# Reshaping a minibinder against a Mini-ribonuclease 3-like protein

A phenylalanine sits among the serines and basic residues of a loop in the target, a Mini-ribonuclease 3-like protein from Fusobacteriaceae. This loop and its flanking helices form the site for a 92-residue minibinder. All structures and binding effects described here come from computation, and none has been measured at the bench.

Target sequence: MVNIDLKDAGGLPLAYLGDAVWELTVREYFVEKGYKINTMNKKVKKLVNAKAQSVIFKSILEDLDEDYKAVARRAKNSNIKSFPRSCSIMEYREATAFEALIAAFYINGETCRIKKILENHISEGEK

Starting binder: DDDDEDEDEAYFNLFQRYASLSDAELLRLVLAGKLSFKKINELNSGFQEKGARYAKRKEAKDGKKYNIEEFIDDLMDRIFEAYDVYRELEAQ

Here is the predicted structure of the unmutated complex.
Amino acid sequence: MVNIDLKDAGGLPLAYLGDAVWELTVREYFVEKGYKINTMNKKVKKLVNAKAQSVIFKSILEDLDEDYKAVARRAKNSNIKSFPRSCSIMEYREATAFEALIAAFYINGETCRIKKILENHISEGEK
Amino acid sequence: DDDDEDEDEAYFNLFQRYASLSDAELLRLVLAGKLSFKKINELNSGFQEKGARYAKRKEAKDGKKYNIEEFIDDLMDRIFEAYDVYRELEAQ
């Protein structure tokens, strides 16, 4: 179990961890569905990218308590060494905040919350 | 003592100056090259570390709450939105 004080954790280290946690969560979801590997890879890539993560971030932001909002702000406002080509800078910043939040949920043992966020997003996209 | 506080205060004052600008004024600065990528990162770092540190000391002294982190977040969103417009124009 990772032992990190979220008040002191840097935004980019949290996003680094959250990237892996989110991809793991997404891969687990689709492995359980039994798709062929090529189909599964395409579905995972639609959810593990900056544009998708920016959309999901905006959908959950207003419901966060202040401690999580502070984590998100710290990550979003981390320095950027190079601008991304495949998304806007705002999408990149928001995806970074999303990944930091995922890490924060994971560190606090709220893995069911991460799964629920994924499920809600997939459910909304089906409609 | 005073040397560190001077730089912290400078960034707090600079934050207030940029925060007072309209979106149109921010975009003009970006298009004129006065808010370059390097400058934006410098401002962001200074606001997050030094400006916020000064604001916390001033809150204690004045008995007022400035909510600096939320206002810095709002300003940086506005600046990066202006820079995204510039990037889109450069790509065309």
């Amino acid at each position: 179990m990772v032992n990190i004080d979220l008040k002191d954790a840097g935004g980019l280290p949290l996003a680094y961890l959250g990237d892996a946690v989110w991809e793991l969560t997404v891969r687990e979801y689709f492995v359980e569905k039994g798709y062929k590997i090529n189909t599964m890879n395409k579905k995972v890539k639609k959810l593990v990218n900056a544009k998708a993560q920016s959309v999901i971030f905006k959908s959950i932001l207003e419901d966060l308590d202040e401690d999580y909002k502070a984590v998100a702000r710290r990550a979003k406002n981390s320095n950027i060494k190079s601008f991304p080509r495949s998304c806007s800078i705002m999408e990149y910043r928001e995806a970074t905040a999303f990944e930091a939040l995922i890490a924060a949920f994971y560190i606090n043992g709220e893995t069911c919350r991460i799964k629920k966020i994924l499920e809600n997003h997939i459910s909304e996209g089906e409609k | 003592d005073d040397d560190d506080e001077d730089e912290d205060e400078a960034y707090f004052n600079l934050f207030q100056r940029y925060a007072s600008l309209s979106d149109a004024e921010l975009l003009r600065l970006v298009l004129a090259g006065k808010l370059s990528f390097k400058k934006i990162n410098e401002l962001n770092s200074g606001f997050q570390e030094k400006g916020a540190r000064y604001a916390k000391r001033k809150e204690a002294k004045d008995g007022k709450k400035y909510n600096i982190e939320e206002f810095i977040d709002d300003l940086m969103d506005r600046i990066f939105e202006a820079y995204d417009v510039y990037r889109e124009l450069e790509a065309q």

The binder faces the site with helices 3 and 4. Each variant is built from and compared with the current lead, the best design so far, beginning with the starting binder.

## Glu81→Trp/Asp84→Trp

The binder's Glu81 rests on target Met90, while its Asp84 touches target Ser88 and Ile89 and hydrogen-bonds to the backbone of Ile89 and Met90. Changing both to tryptophan is predicted to be strongly deleterious. No reliable binding arrangement emerges, perhaps because tryptophan is bulky and cannot accept hydrogen bonds as aspartate does.

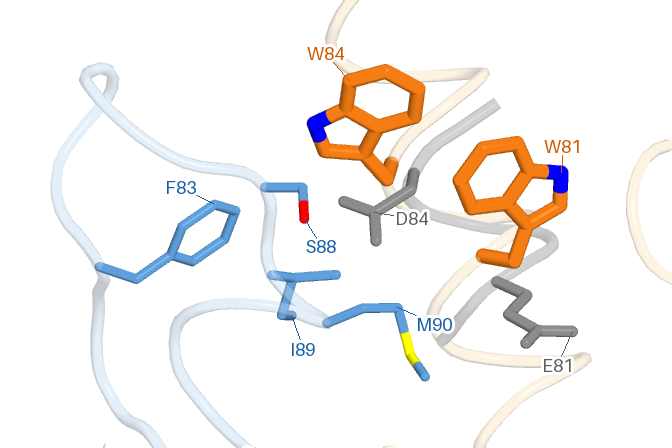
Asp84→Trp/Glu81→Trp, with old side chains in gray, new ones in orange, and target Phe83, Ser88, Ile89 and Met90 in blue. Dashes in these pictures mark polar contacts in a single prediction; a bond that most other predictions lack is treated as absent in the text.

## Asn41→Asp/Asn44→Lys/Asp73→Tyr

Binder Asn41 and Asn44 hydrogen-bond to the target backbone at Ile80 and Asn77, respectively. Binder Asp73 touches target Arg73, forms a salt bridge with Lys76 and hydrogen-bonds to Asn77. The variant is predicted to bind worse. Lys44 reaches the backbone of target Asn77 and Ser78, but Asp41 and Tyr73 lose their predecessors' polar bonds, which probably outweighs that gain.

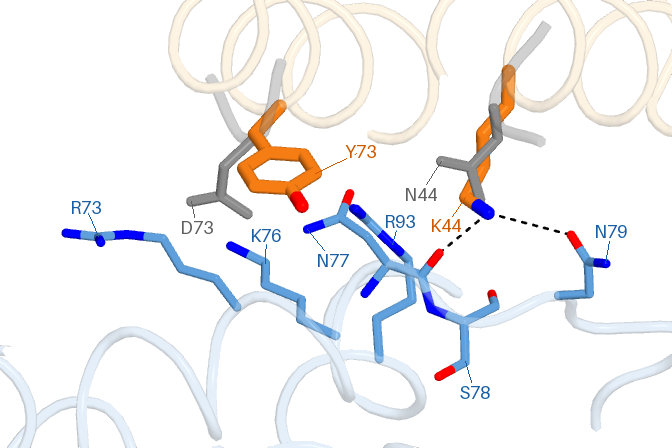
Asn44→Lys/Asp73→Tyr beside target Arg73, Lys76, Asn77 and Ser78.

## Asn44→Gln/Glu81→Gln

Glutamine replaces both Asn44, which bonds to the backbone of target Asn77, and Glu81, which lies against target Met90. The pair is predicted to be beneficial, and this variant becomes the current lead.

Gln44 hydrogen-bonds to target Asn79 and to the backbone of Asn77 and Ser78, and binder Gln48 gains a bond to the Asn77 backbone. Gln81 still touches Met90, though binder Phe80 loses contact with target Ile80. Glutamine's extra methylene plausibly brings the amide at position 44 within reach of the loop, but Gln81 may also contribute.

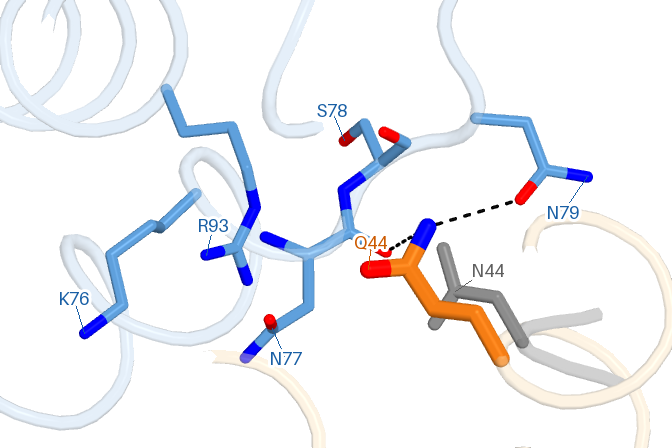
Asn44→Gln with target Asn77, Ser78 and Asn79.

## Phe37→Lys/Glu69→Tyr/Tyr83→Met

Binder Phe37 lies against target Ile80, Phe83 and Ile89. The binder's Glu69 grazes target Arg73, and its Tyr83 touches target Ile89. The combination is computed to be favorable, and all three changes are carried into the current lead.

Lys37 contacts target Lys81 and Phe83 and hydrogen-bonds to the Lys81 backbone. Met83 meets target Phe83, while Tyr69 stays peripheral. Binder Met76 now touches target Asn77, and binder Phe80 trades target Met90 for Ile80 and Phe83. The added backbone bond and rearranged nonpolar packing may explain the gain, though no single change can be credited.

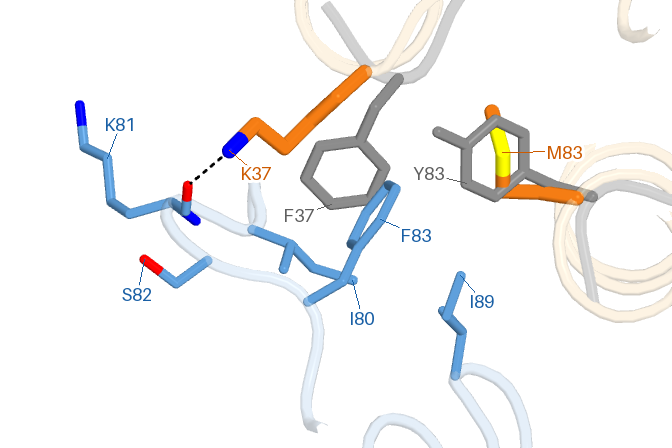
Phe37→Lys/Tyr83→Met near target Ile80, Lys81, Phe83 and Ile89.

## Met76→Ser/Phe80→Met/Met83→Val

In the current lead, Met76 touches target Asn77, Met83 touches target Phe83, and Phe80 nestles among target Ile80, Phe83, Ile89 and Arg93. Replacing all three is computed to be highly unfavorable. The binder has no dependable placement, possibly because smaller side chains remove too much nonpolar surface.

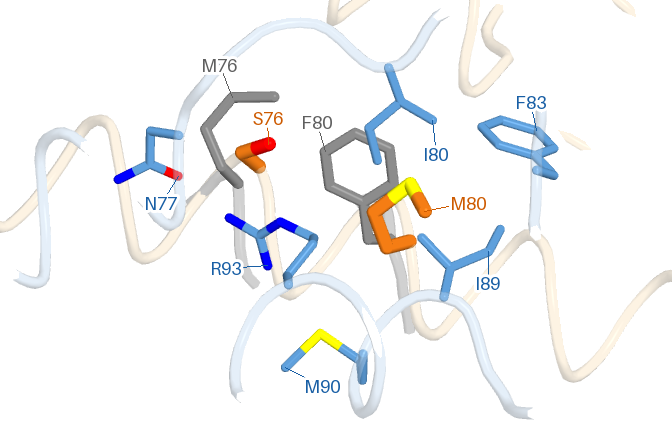
Phe80→Met/Met76→Ser laid onto the current lead's pose, near target Asn77, Ile80, Phe83 and Ile89.

## Asn41→Leu/Gln44→Thr

Binder Asn41 bonds to the backbone of target Ile80, and binder Gln44 bonds along target Asn77 to Asn79. With leucine and threonine, binding is predicted to be much worse. Both side chains lose their hydrogen bonds, and binder Ser45 loses its bond to target Asn79. Leucine has no polar group, and threonine is probably too short.

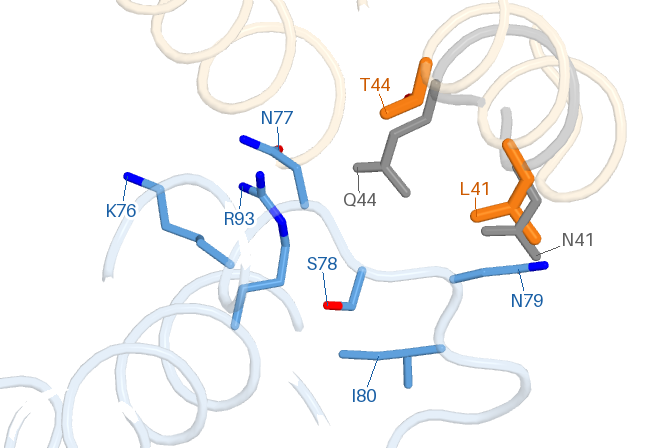
Gln44→Thr/Asn41→Leu alongside target Asn77, Ser78, Asn79 and Ile80.

## Tyr69→Leu/Phe80→Leu/Asp84→Tyr

The binder's Tyr69 skims target Arg73, its Phe80 sits in the target's nonpolar cluster, and its Asp84 bonds to the target backbone. These changes are predicted to be severely deleterious. The modelled complex is uncertain, plausibly because leucine covers less surface than phenylalanine and tyrosine cannot mimic a compact carboxylate.

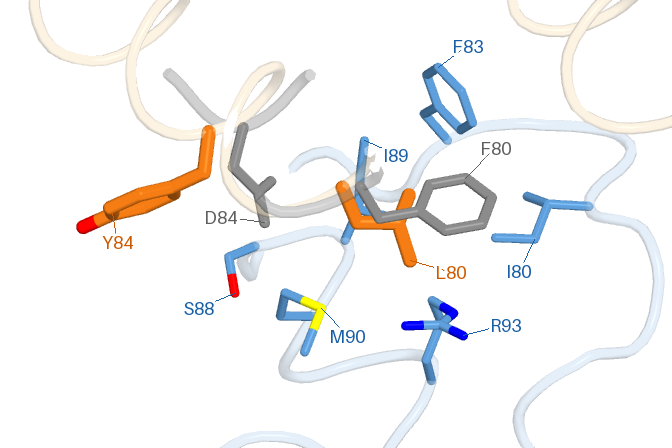
Phe80→Leu/Asp84→Tyr superimposed on the current lead's pose, with target Phe83, Ser88, Ile89 and Met90.

## Asp73→Trp/Phe80→Leu/Asp84→Met

Binder Asp73 pairs with target Lys76, while binder Phe80 and Asp84 both contact target Ile89. This variant is predicted to bind far worse. It finds no convincing position, and removing two acids that make polar bonds to a basic site may compound the loss of the ring at 80.

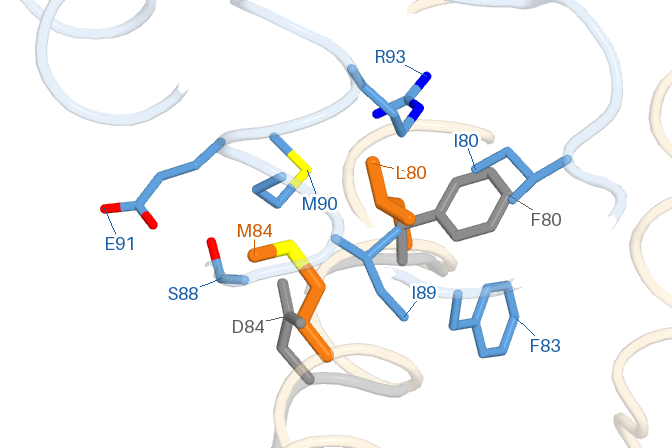
Phe80→Leu/Asp84→Met overlaid on the current lead's pose, near target Ile80, Ile89, Met90 and Arg93.

## Lys37→Arg/Phe80→Met

Binder Lys37 bonds to the backbone of target Lys81, and binder Phe80 spans target Ile80, Phe83, Ile89 and Arg93. The computed effect is strongly unfavorable. Arg37 keeps lysine's contacts and adds target Ser82, whereas Met80 touches target Ile89, Met90 and Arg93 but leaves Ile80 and Phe83. The missing ring is therefore the likelier cause.

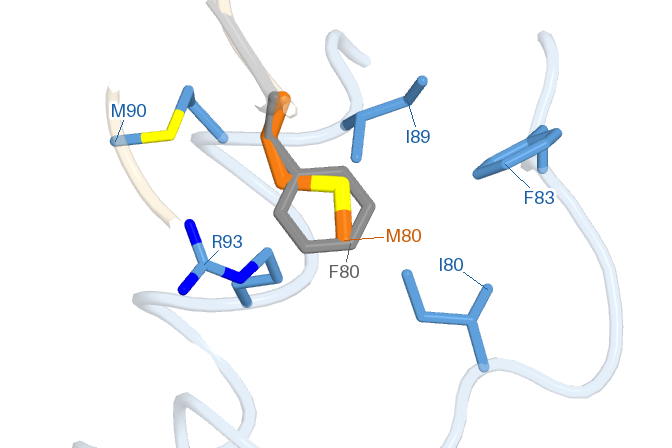
Phe80→Met among target Ile80, Phe83, Ile89, Met90 and Arg93.

## Met76→Val/Asp84→Asn

Binder Met76 leans on target Asn77, and binder Asp84 bonds to the backbone of target Ile89 and Met90. Much worse binding is predicted for this pair, with no trustworthy arrangement. Asparagine nearly matches aspartate in size, which hints that charge matters at 84, although valine could also weaken the binder's helix.

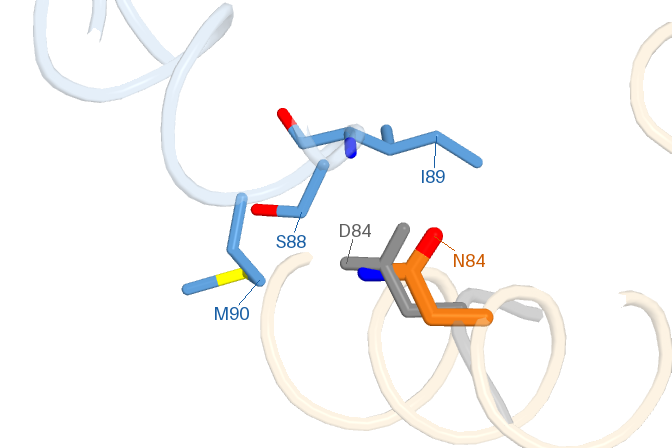
Asp84→Asn placed on the current lead's pose, beside target Ser88, Ile89 and Met90.

## Asp77→Tyr/Asp84→Glu

Binder Asp77 forms salt bridges with target Lys76 and Arg93 and, like binder Asp84, contacts target Met90. The two changes are predicted to be highly deleterious, leaving the binding geometry unresolved. Tyrosine cannot form those salt bridges, and glutamate may be too long to reproduce Asp84's backbone bonds.

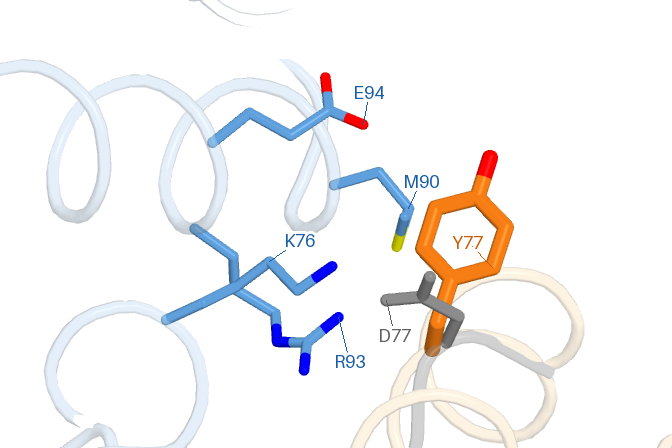
Asp77→Tyr laid onto the current lead's pose, with target Lys76, Met90, Arg93 and Glu94.

## Glu70→Asp/Phe80→His/Asp84→Asn

Binder Glu70 lies near the like-charged target Glu66, while binder Phe80 and Asp84 share target Ile89. This set is computed to be very unfavorable and yields no reliable complex. Position 70 stays acidic, so the more polar ring at 80 and the lost charge at 84 are the likelier causes.

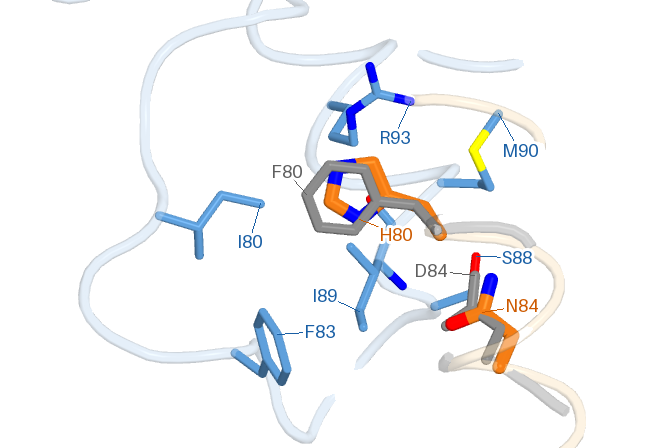
Phe80→His/Asp84→Asn superimposed on the current lead's pose, near target Ile80, Phe83, Ile89 and Met90.

## Asn41→Lys/Asp73→His/Met76→Ala

The binder's Asn41 bonds to the backbone of target Ile80, its Asp73 to target Lys76 and Asn77, and its Met76 touches that same asparagine. The variant is predicted to bind far worse. Its placement is uncertain, perhaps because both helices give up contacts while gaining positive charge near a basic surface.

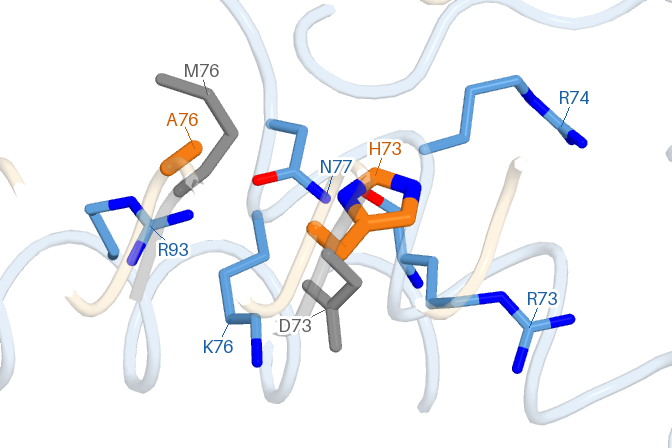
Asp73→His/Met76→Ala overlaid on the current lead's pose, beside target Arg73, Lys76 and Asn77.

## Lys37→Glu/Gln48→Ser

Binder Lys37 and Gln48 hydrogen-bond to the target backbone at Lys81 and Asn77, respectively. Changing them is predicted to be strongly deleterious. Glu37 only brushes the loop, Ser48 makes no lasting contact, and binder Met83 and Arg87 part from target Phe83. Glutamate cannot donate a bond to a backbone carbonyl, and serine probably falls short.

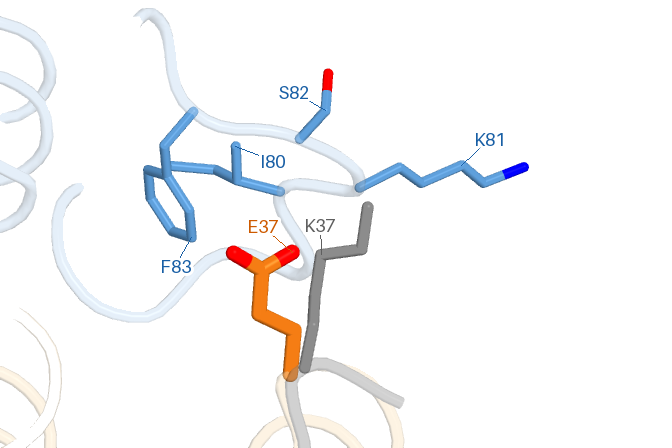
Lys37→Glu next to target Ile80, Lys81, Ser82 and Phe83.

## Tyr69→Trp/Asp84→Ser

Binder Tyr69 scarcely reaches target Arg73, whereas binder Asp84 holds the backbone of target Ile89 and Met90. The pair is computed to be highly unfavorable, with no settled binding position. Since position 69 is peripheral, the short, uncharged serine is the more probable cause.

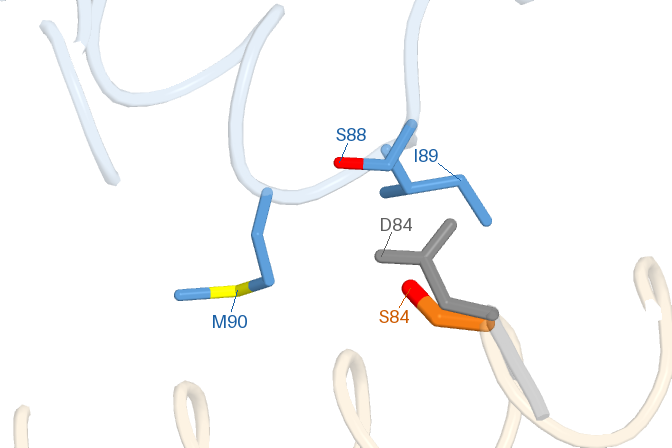
Asp84→Ser with target Ser88, Ile89 and Met90.

## Gln48→Leu/Asp84→Trp

Both original binder residues bond to the target backbone, Gln48 at Asn77 and Asp84 at Ile89 and Met90. Predicted binding is far worse with these replacements. No credible arrangement is found, consistent with hydrophobic side chains being poor partners for backbone polar groups.

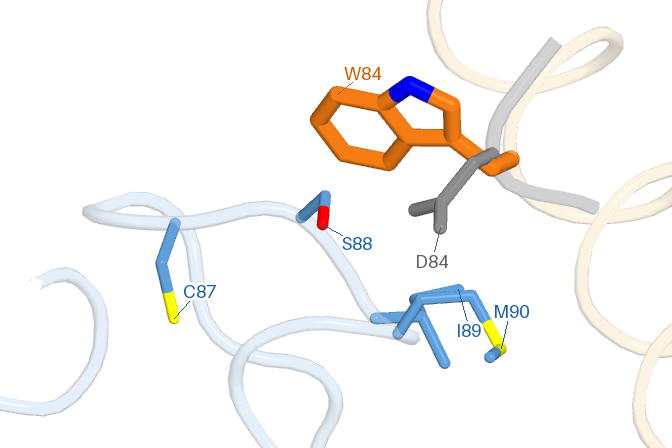
Asp84→Trp beside target Cys87, Ser88, Ile89 and Met90.

## Asp77→Glu/Phe80→Gly

Binder Asp77 bridges target Lys76 and Arg93, and binder Phe80 occupies the adjacent nonpolar cluster. The changes are predicted to be severely deleterious, and the complex is poorly defined. Glycine removes the ring and tends to destabilize helices, which may matter more than lengthening the acid.

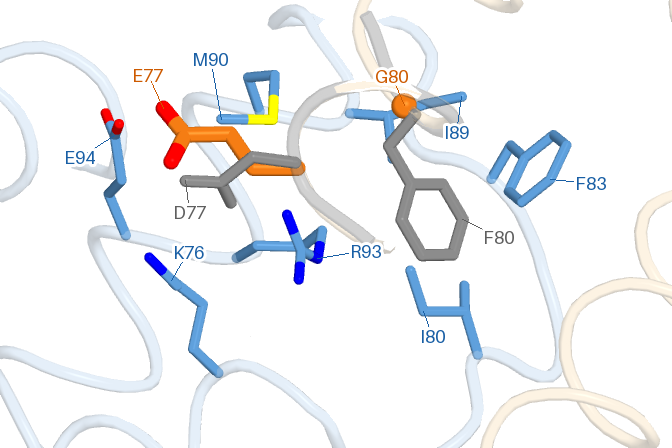
Phe80→Gly/Asp77→Glu placed on the current lead's pose, near target Lys76, Phe83, Ile89 and Arg93.

## Glu70→Arg/Arg87→Val

Binder Glu70 sits near target Glu66, while binder Arg87 touches target Phe83 and Ile89 and bonds to the Pro84 backbone. The result is predicted to be roughly neutral, so the current lead stays. Arg70 swaps one like-charged neighbor for another, target Arg73, and Val87 only grazes target Ile89. The contacts do not explain why these losses cost so little.

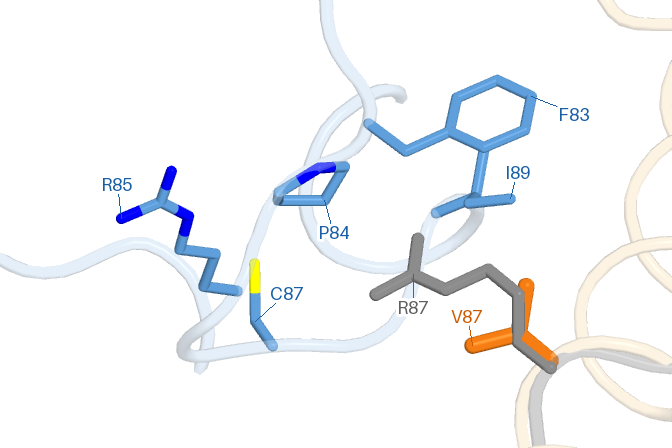
Arg87→Val near target Phe83, Pro84 and Ile89.

## Gln44→His/Tyr69→Glu/Met76→Thr

The binder's Gln44 bonds along target Asn77 to Asn79, its Tyr69 skims target Arg73, and its Met76 rests on target Asn77. This combination is computed to be strongly unfavorable. His44 touches Asn77 without hydrogen bonding, Thr76 makes only slight contact, and Glu69 makes none that persists. Binder Ser45 and Gln48 also lose their bonds, suggesting a disrupted network that new bonds from binder Lys37 and Asn41 cannot offset.

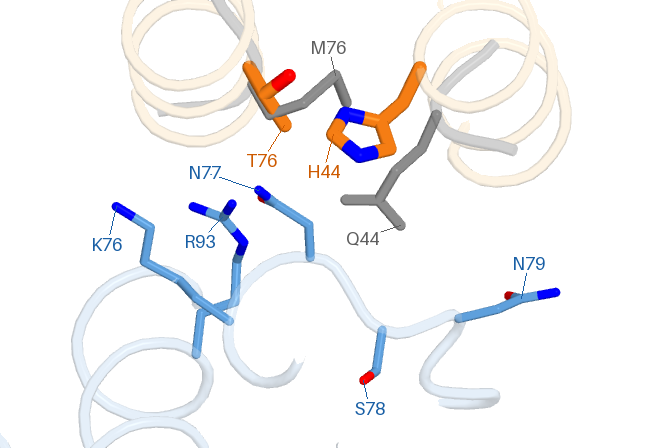
Gln44→His/Met76→Thr with target Asn77, Ser78, Asn79 and Arg93.

## The resulting design

The best design overall carries Phe37→Lys/Asn44→Gln/Glu69→Tyr/Glu81→Gln/Tyr83→Met. It is predicted to bind far better than the starting binder, and its interface is modelled with confidence.

Final binder: DDDDEDEDEAYFNLFQRYASLSDAELLRLVLAGKLSKKKINELQSGFQEKGARYAKRKEAKDGKKYNIYEFIDDLMDRIFQAMDVYRELEAQ

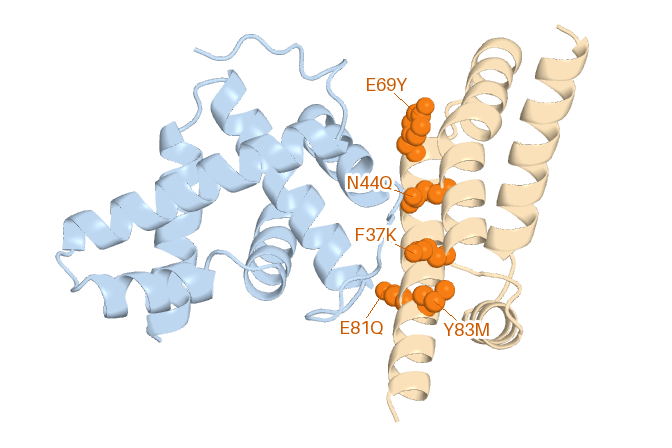
The whole final complex, with the target in pale blue, the binder in pale orange, and side chains that differ from the start as orange spheres.

## What this target wants from a binder

Every variant combines changes, so preferences at individual positions are inferences. On binder helix 3, the predictions favor hydrogen-bonding side chains that reach the target backbone from Asn77 to Lys81: Lys37, Asn41, Gln44 and Gln48, supported by Ser45.

On binder helix 4, they favor phenylalanine at 80 against the target's nonpolar cluster, flanked by methionines at 76 and 83. They also favor aspartates at 73 and 77 facing the target's basic residues, and aspartate at 84 against the backbone of target Ile89 and Met90. Binder positions 69, 70, 81 and 87 appear more tolerant.

The predictions argue against an acid at 37, trading polar bonds for hydrophobic bulk and, above all, replacing binder Phe80 or Asp84. Every variant that alters either, even conservatively, is predicted to bind far worse.